Student: The target is a bacterial nucleotidyl transferase AbiEii/AbiGii toxin family protein.

Target sequence: MKFDPVEICAVLSEESVDFVVLGGFAAVIHGSSLPTEDIDVIPSREWANLERLAHALTRLDAKIRISGDAVATTLDAGFIENMPHMLNLVTKYGDLDLTFTPSGALKDYEAWRAQARQAQLRDGLVVTVASLDDIIASKQAANRPKDQRALPYLESLRDELRRQSNE

Starting minibinder: MSEKKEELIEKLEKLLEIFKKYIKGSKLPYTSKEKKIIKLFERKAKEFMEKYENSDDDDDFDEEELDDIVLLLYILLRERKRRKQ

Structure prediction before any mutation:
Amino acid sequence: MKFDPVEICAVLSEESVDFVVLGGFAAVIHGSSLPTEDIDVIPSREWANLERLAHALTRLDAKIRISGDAVATTLDAGFIENMPHMLNLVTKYGDLDLTFTPSGALKDYEAWRAQARQAQLRDGLVVTVASLDDIIASKQAANRPKDQRALPYLESLRDELRRQSNE
Amino acid sequence: MSEKKEELIEKLEKLLEIFKKYIKGSKLPYTSKEKKIIKLFERKAKEFMEKYENSDDDDDFDEEELDDIVLLLYILLRERKRRKQ
């Protein structure tokens, strides 16, 4: 199955899941040309949201992704609630990573949502996307080799977008 | 750092004790799905132990591999608990 993050977002949105798009696909929404092969989201951990998320994951035929293996199990709200940090999934539209308690300065859904923006992915589909400033700050704090490789490009993109909005 | 390596190995050993007691020691027959998960759990546990035996460098150890092993055991325990009830 081809990677289709817009369809993943569509299913999440149709089920009224509260989530923020982050990571590489969030950067793509901001205009990044860096390739990405999965979509990262941080969902609200409120119980009602976890119930809606579980229903969306069933629609997505989601399985747990472990080192390239797909492990099927029931992904109900109770299962999701017990995940401490993240849950890596494979869906019929490609890889989806759920982040619950990210490392770094922004610790939860509410922190990531505070500066997040709305972005229209297609007619009738609007998603909440992490700010490019927060994506950059998170990568600066983590400072892993892959973050070091991405940061110069992302910082340039941020500066260009700021110039466009200040004209 | 050998302290992080020892901590992770101790955690793995506890996971293996739980697996032995509640999965291998259980009278409940395995489903086909459970057999696949058991194979994956055993493979990842073996790979982790082999890495421990072949390396003293903490940078060689990925906590995500241990997290995967924990998750597989959690799935097995959960699946089998539902079948007992």

Tutor: The structures are computed, so every effect on binding is a prediction, not a measurement.

Student: What happens with binder Tyr74 to Phe? The tyrosine lies against target Phe79 and Met83 and hydrogen-bonds to Asn82.

Tutor: Expected binding is about the same, so the starting design stays. Phenylalanine touches those same residues without the hydrogen bond, suggesting that the ring matters more than the hydroxyl.

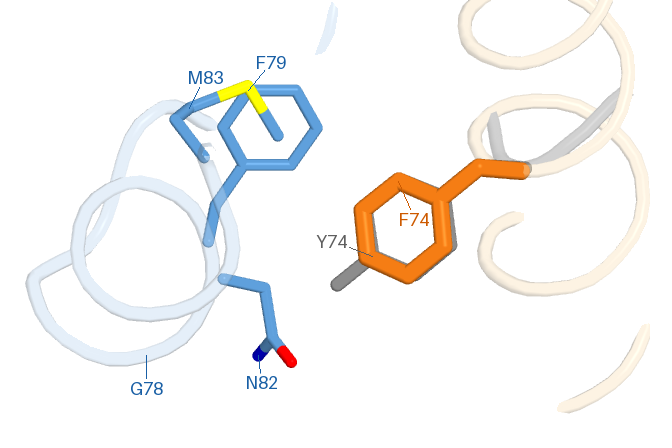
Tyr74 to Phe near target Phe79, Asn82 and Met83, with the old side chain gray, the new one orange and target residues blue. Each close-up shows one of several predicted models, with close polar atoms joined by dashes; some don't hold up in repeat predictions, and the text doesn't count them.

Student: And Leu40 to Gln, in the binder's second helix, where leucine rests against target Asp69?

Tutor: This mutant is expected to be a weaker binder. Glutamine only grazes target Asp69 and Val71, so leucine's snug fit is probably missed.

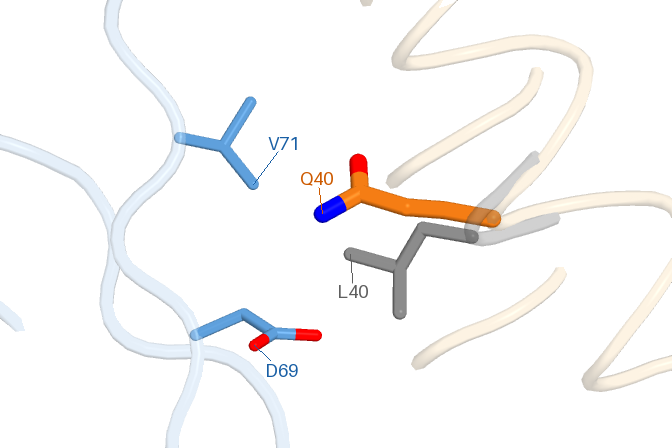
Leu40 to Gln beside target Asp69 and Val71.

Student: Binder Glu79, in the third helix, hydrogen-bonds to target Thr73. What about Glu79 to Leu?

Tutor: Expect a much weaker binder. Leucine's side chain cannot hydrogen-bond and hardly reaches the threonine, which likely needs a polar partner. Binder Lys44 also loses contact with target Ile66.

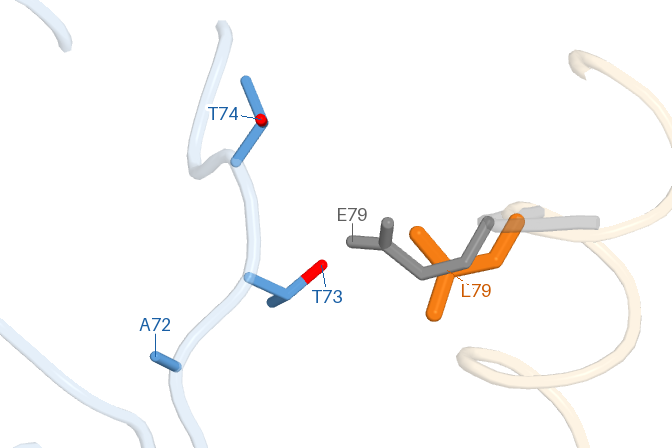
Glu79 to Leu near target Ala72, Thr73 and Thr74.

Student: Binder Arg82 leans on target Thr74 and hydrogen-bonds to it. How does Arg82 to Lys fare?

Tutor: Predicted binding is essentially unchanged. Lysine gives up the packing but keeps the hydrogen bond, so either long donor seems adequate.

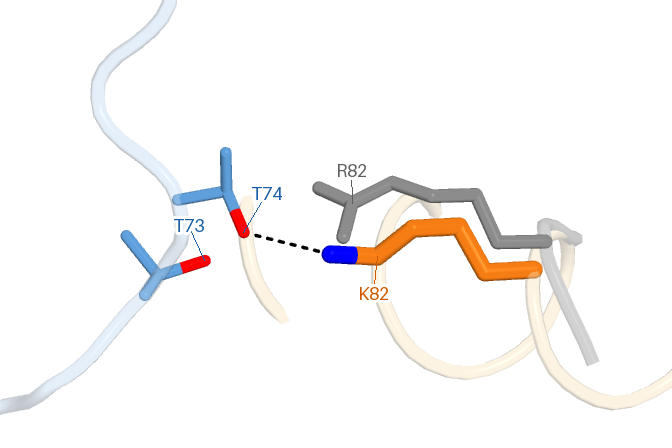
Arg82 to Lys near target Thr73 and Thr74.

Student: What about Leu40 to Glu, at the binder position resting on target Asp69?

Tutor: It is expected to be a far weaker binder. Glutamate puts a negative charge beside the aspartate, and repulsion plausibly explains why it fares worse than neutral glutamine. Binder Arg78 also loses its hydrogen bond to the backbone of target Thr74.

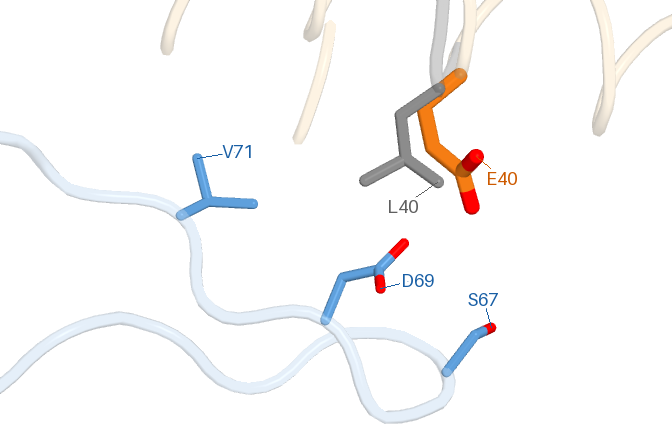
Leu40 to Glu near target Ser67, Asp69 and Val71.

Student: Binder Leu72 sits against Ile66, on a target strand. And Leu72 to Gln?

Tutor: A much weaker binder is expected. Glutamine still touches Ile66, but a polar amide probably suits that greasy side chain poorly. Binder Lys44 also leaves Ile66, and binder Arg78 loses its backbone hydrogen bond.

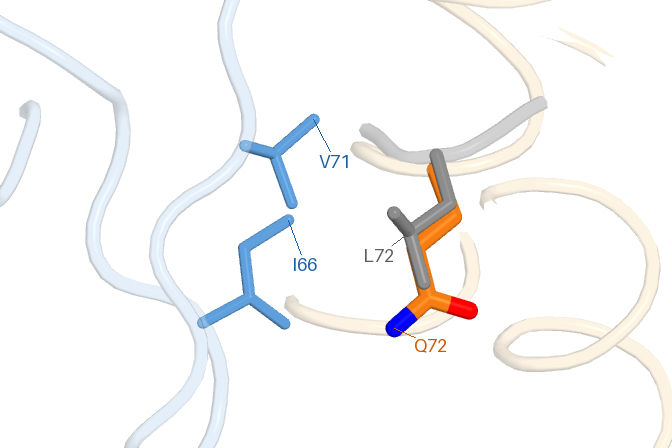
Leu72 to Gln near target Ile66 and Val71.

Student: What of Leu16 to Glu, in the binder's first helix, with no lasting target contact?

Tutor: Expected binding stays about level. Glutamate makes no lasting contact either, so the interface is probably indifferent to it.

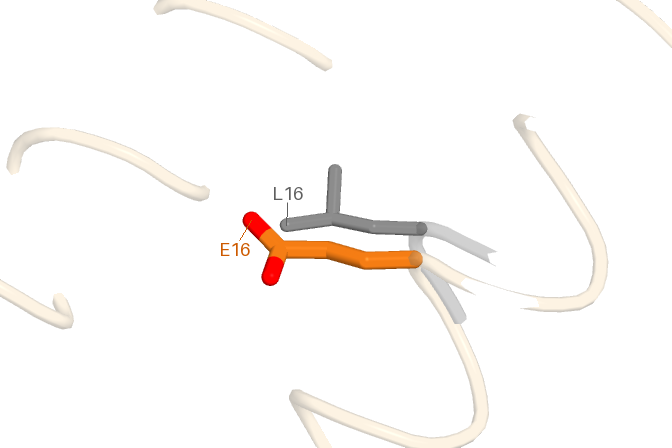
Leu16 to Glu, with no target residue close enough to draw.

Student: Binder Ile75 touches target Ile64, Thr73 and Phe79. What does Ile75 to Thr do?

Tutor: It is expected to bind about as well, so the starting design remains the best so far. Of those partners threonine keeps only Thr73, while binder Tyr74 settles against target Asn82, perhaps compensating.

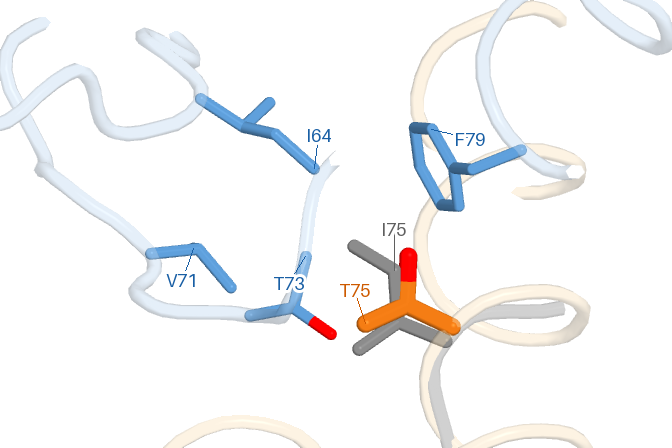
Ile75 to Thr among target Ile64, Val71, Thr73 and Phe79.

Student: And binder Leu71 to Val? The leucine meets target Ile64 and Met83.

Tutor: This mutant is expected to be a stronger binder and becomes the best design so far. Valine keeps those contacts and adds target Pro84 and Leu87. Binder Lys33 now hydrogen-bonds to the backbone of target Ala72, and binder Glu64 and Asp67 reach target His85 and Pro84 respectively, though binder Arg82 loses its hydrogen bond. The shorter side chain may let the helix sit closer.

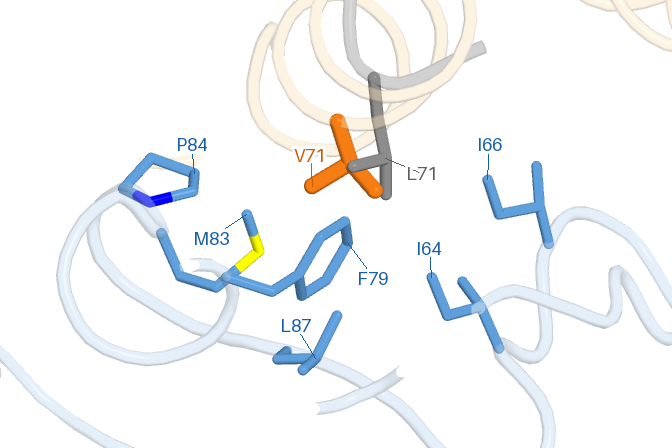
Leu71 to Val near target Ile64, Met83, Pro84 and Leu87.

Student: With Val71 carried forward, what about binder Arg78 to Tyr? The arginine forms a salt bridge with target Asp76, hydrogen-bonds to Thr74's backbone and lies against Phe79.

Tutor: Expect a weaker binder than the best design so far. Tyrosine touches target Gly78 and Phe79 and hydrogen-bonds to Asp76 and Phe79's backbone, but these apparently cannot replace the charge pairing. The binder also loses contacts around target Pro84 and His85.

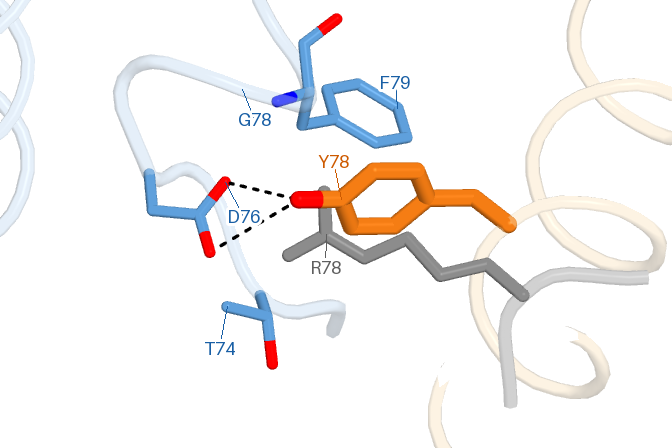
Arg78 to Tyr near target Thr74, Asp76, Gly78 and Phe79.

Student: And Asp60 to Glu, at a binder loop position with no stable target contact?

Tutor: Predicted binding hardly moves. Glutamate keeps the charge and likewise finds no partner, which probably explains it.

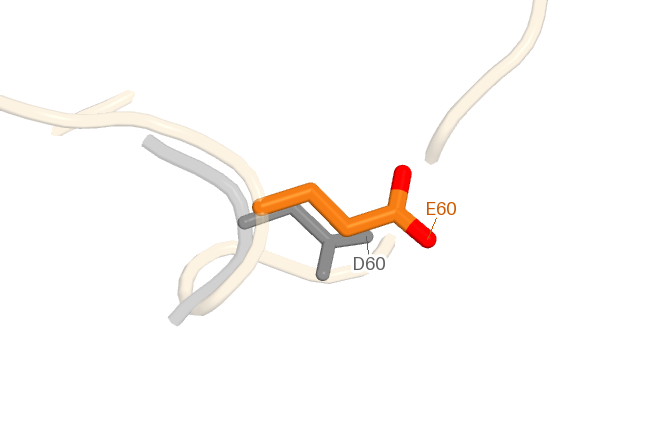
Asp60 to Glu, with no target residue near enough to show.

Student: Binder Asp68 rests against target Ile66. How about Asp68 to Tyr?

Tutor: That is expected to be a weaker binder. Tyrosine keeps Ile66, reaches target Met86 and hydrogen-bonds to Asn88. However, binder Glu64 leaves target His85, and binder Asp67 loses its hydrogen bonds to the backbone of target His85 and Met86. The bulky ring may displace its neighbors.

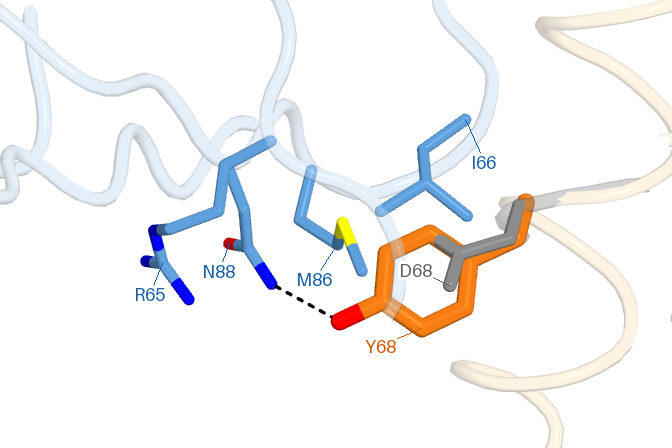
Asp68 to Tyr near target Ile66, Met86 and Asn88.

Student: What about binder Arg78 to Val, replacing the partner of target Thr74, Asp76 and Phe79?

Tutor: A weaker binder is expected. Valine retains only Phe79, although binder Arg82 takes over the hydrogen bond to Thr74's backbone. Both valine and tyrosine forfeit the salt bridge, which points to the positive charge as important.

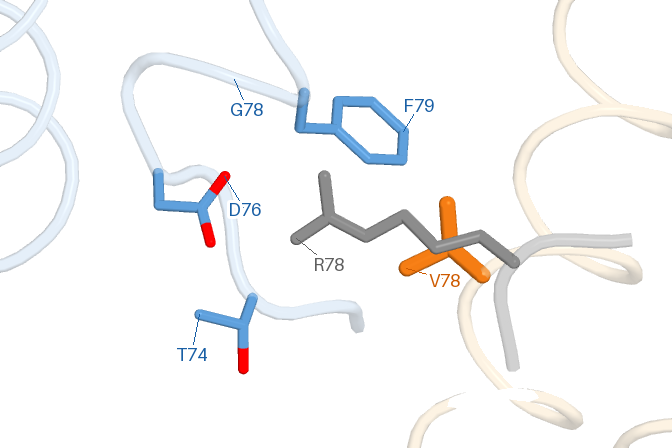
Arg78 to Val near target Thr74, Asp76, Gly78 and Phe79.

Student: Binder Val70 touches target Pro84. And Val70 to Met?

Tutor: The mutant is expected to be a weaker binder. Methionine still touches Pro84, but binder contacts with target His85 are lost, as is the salt bridge from binder Arg43 to target Asp69. The longer side chain may shift how the binder sits.

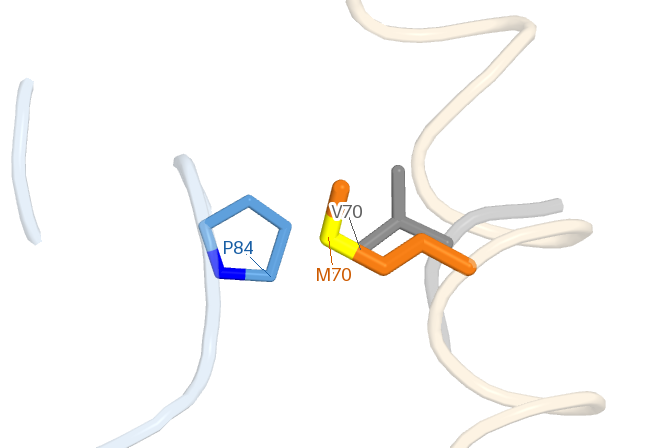
Val70 to Met beside target Pro84.

Student: Binder Asp67 nestles against target Pro84 and His85, hydrogen-bonding to His85 and to the backbone there and at Met86. What does Asp67 to Met do?

Tutor: It is expected to make a weaker binder. Methionine touches Pro84 and Met86 but forms none of those hydrogen bonds, and binder Val71 loses target Met83 and Pro84. The aspartate probably anchors the helix to this loop.

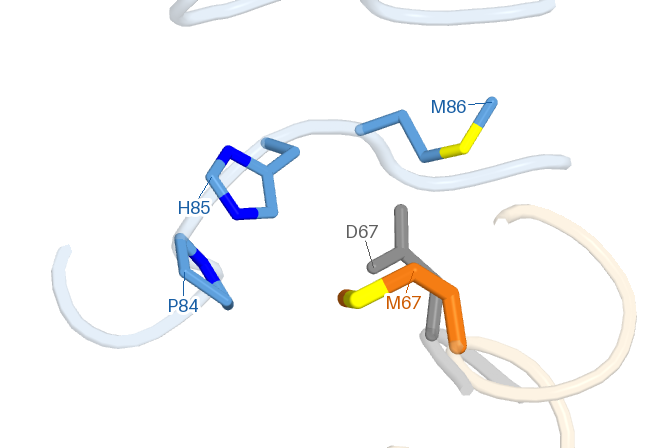
Asp67 to Met near target Pro84, His85 and Met86.

Student: And binder Glu64 to Tyr, where glutamate lies against target His85?

Tutor: Expected binding is similar, so the change is not kept. Tyrosine retains His85, adds target Met86 and hydrogen-bonds to Ser103's backbone. Binder Asp67 loses its bond to His85's backbone, perhaps cancelling the gain.

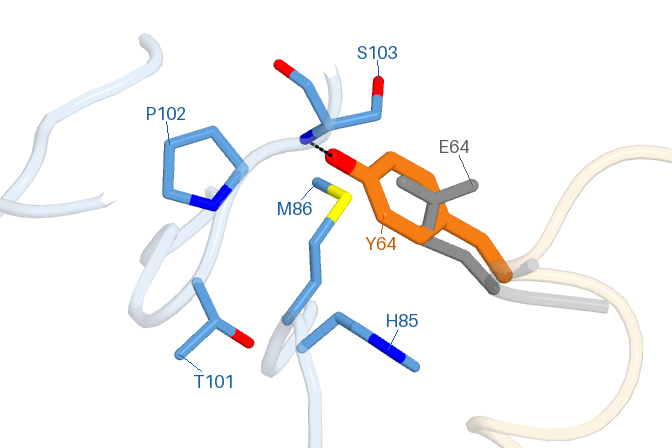
Glu64 to Tyr near target His85, Met86 and Ser103.

Student: What about binder Glu64 to Asp, shortening that neighbor of target His85?

Tutor: No real difference in binding is predicted. Aspartate still touches His85, so this position seems tolerant of size and charge.

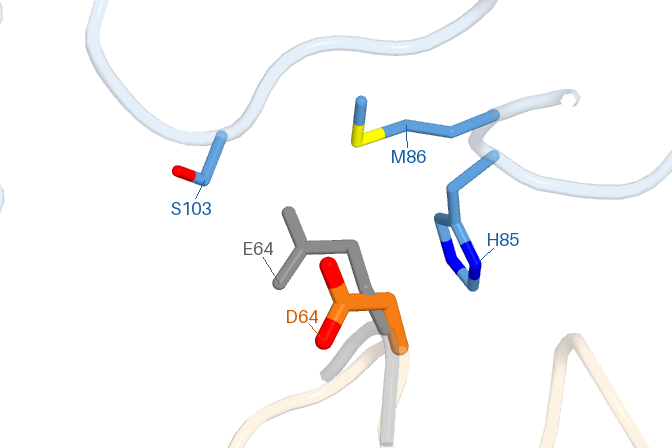
Glu64 to Asp near target His85, Met86 and Ser103.

Student: And binder Ile75 to Thr, now alongside Val71? The isoleucine still touches target Ile64, Thr73 and Phe79.

Tutor: This is expected to be a stronger binder, and the change is kept. Threonine now holds Ile64 as well as Thr73, and binder Arg82 regains its hydrogen bond to target Thr74, though binder Asp67 loses its bond to His85's backbone. The same change was neutral alongside Leu71, so its benefit seems to depend on how valine seats the helix.

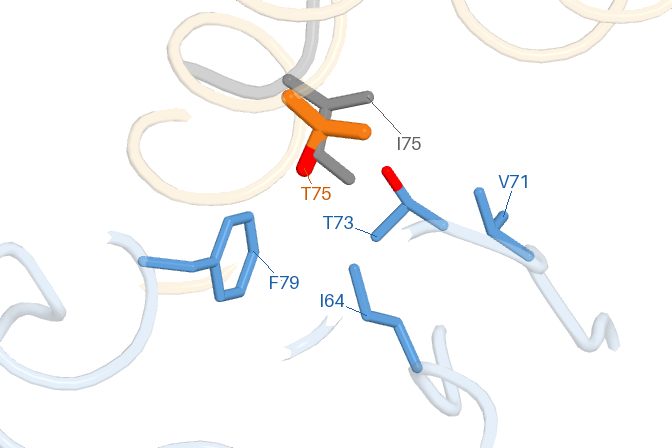
Ile75 to Thr among target Ile64, Val71, Thr73 and Phe79.

Student: Which design is best overall?

Tutor: The one combining Leu71 to Val and Ile75 to Thr. It is expected to be a much stronger binder than the start, with a confidently predicted interface.

Final sequence: MSEKKEELIEKLEKLLEIFKKYIKGSKLPYTSKEKKIIKLFERKAKEFMEKYENSDDDDDFDEEELDDIVVLLYTLLRERKRRKQ

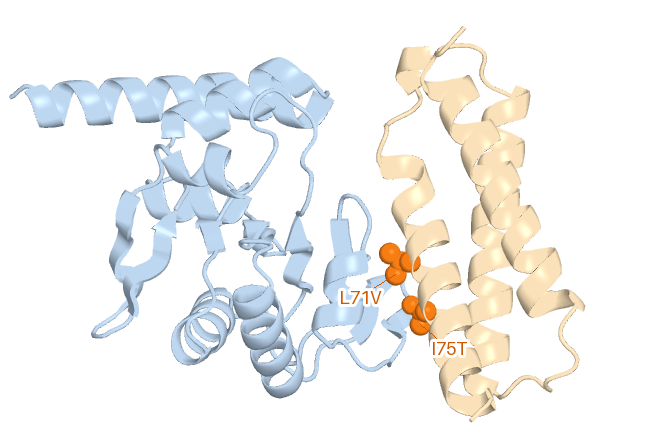
The final complex, with the target pale blue, the binder pale orange and the changed side chains as orange spheres.

Student: What does this target want from a binder?

Tutor: The predictions favor a third helix that fits closely against target Ile64, Ile66, Phe79, Met83 and Pro84. On the binder, that means compact valines at 70 and 71, leucine at 72, an aromatic ring at 74 and, given Val71, threonine at 75. Leu40 contributes from the second helix.

They also favor polar anchors on the binder: Asp67 for the target's His85 loop, Arg78 for target Asp76, Glu79 for target Thr73, and arginine or lysine at 82 for target Thr74. Binder positions 16, 60 and 64 tolerate the changes tried.

They argue against negative charge beside target Asp69, glutamine at binder 40 or 72, greasy replacements for the anchors, and extra bulk at binder 68 or 70, where even an added contact can come at the cost of neighboring ones.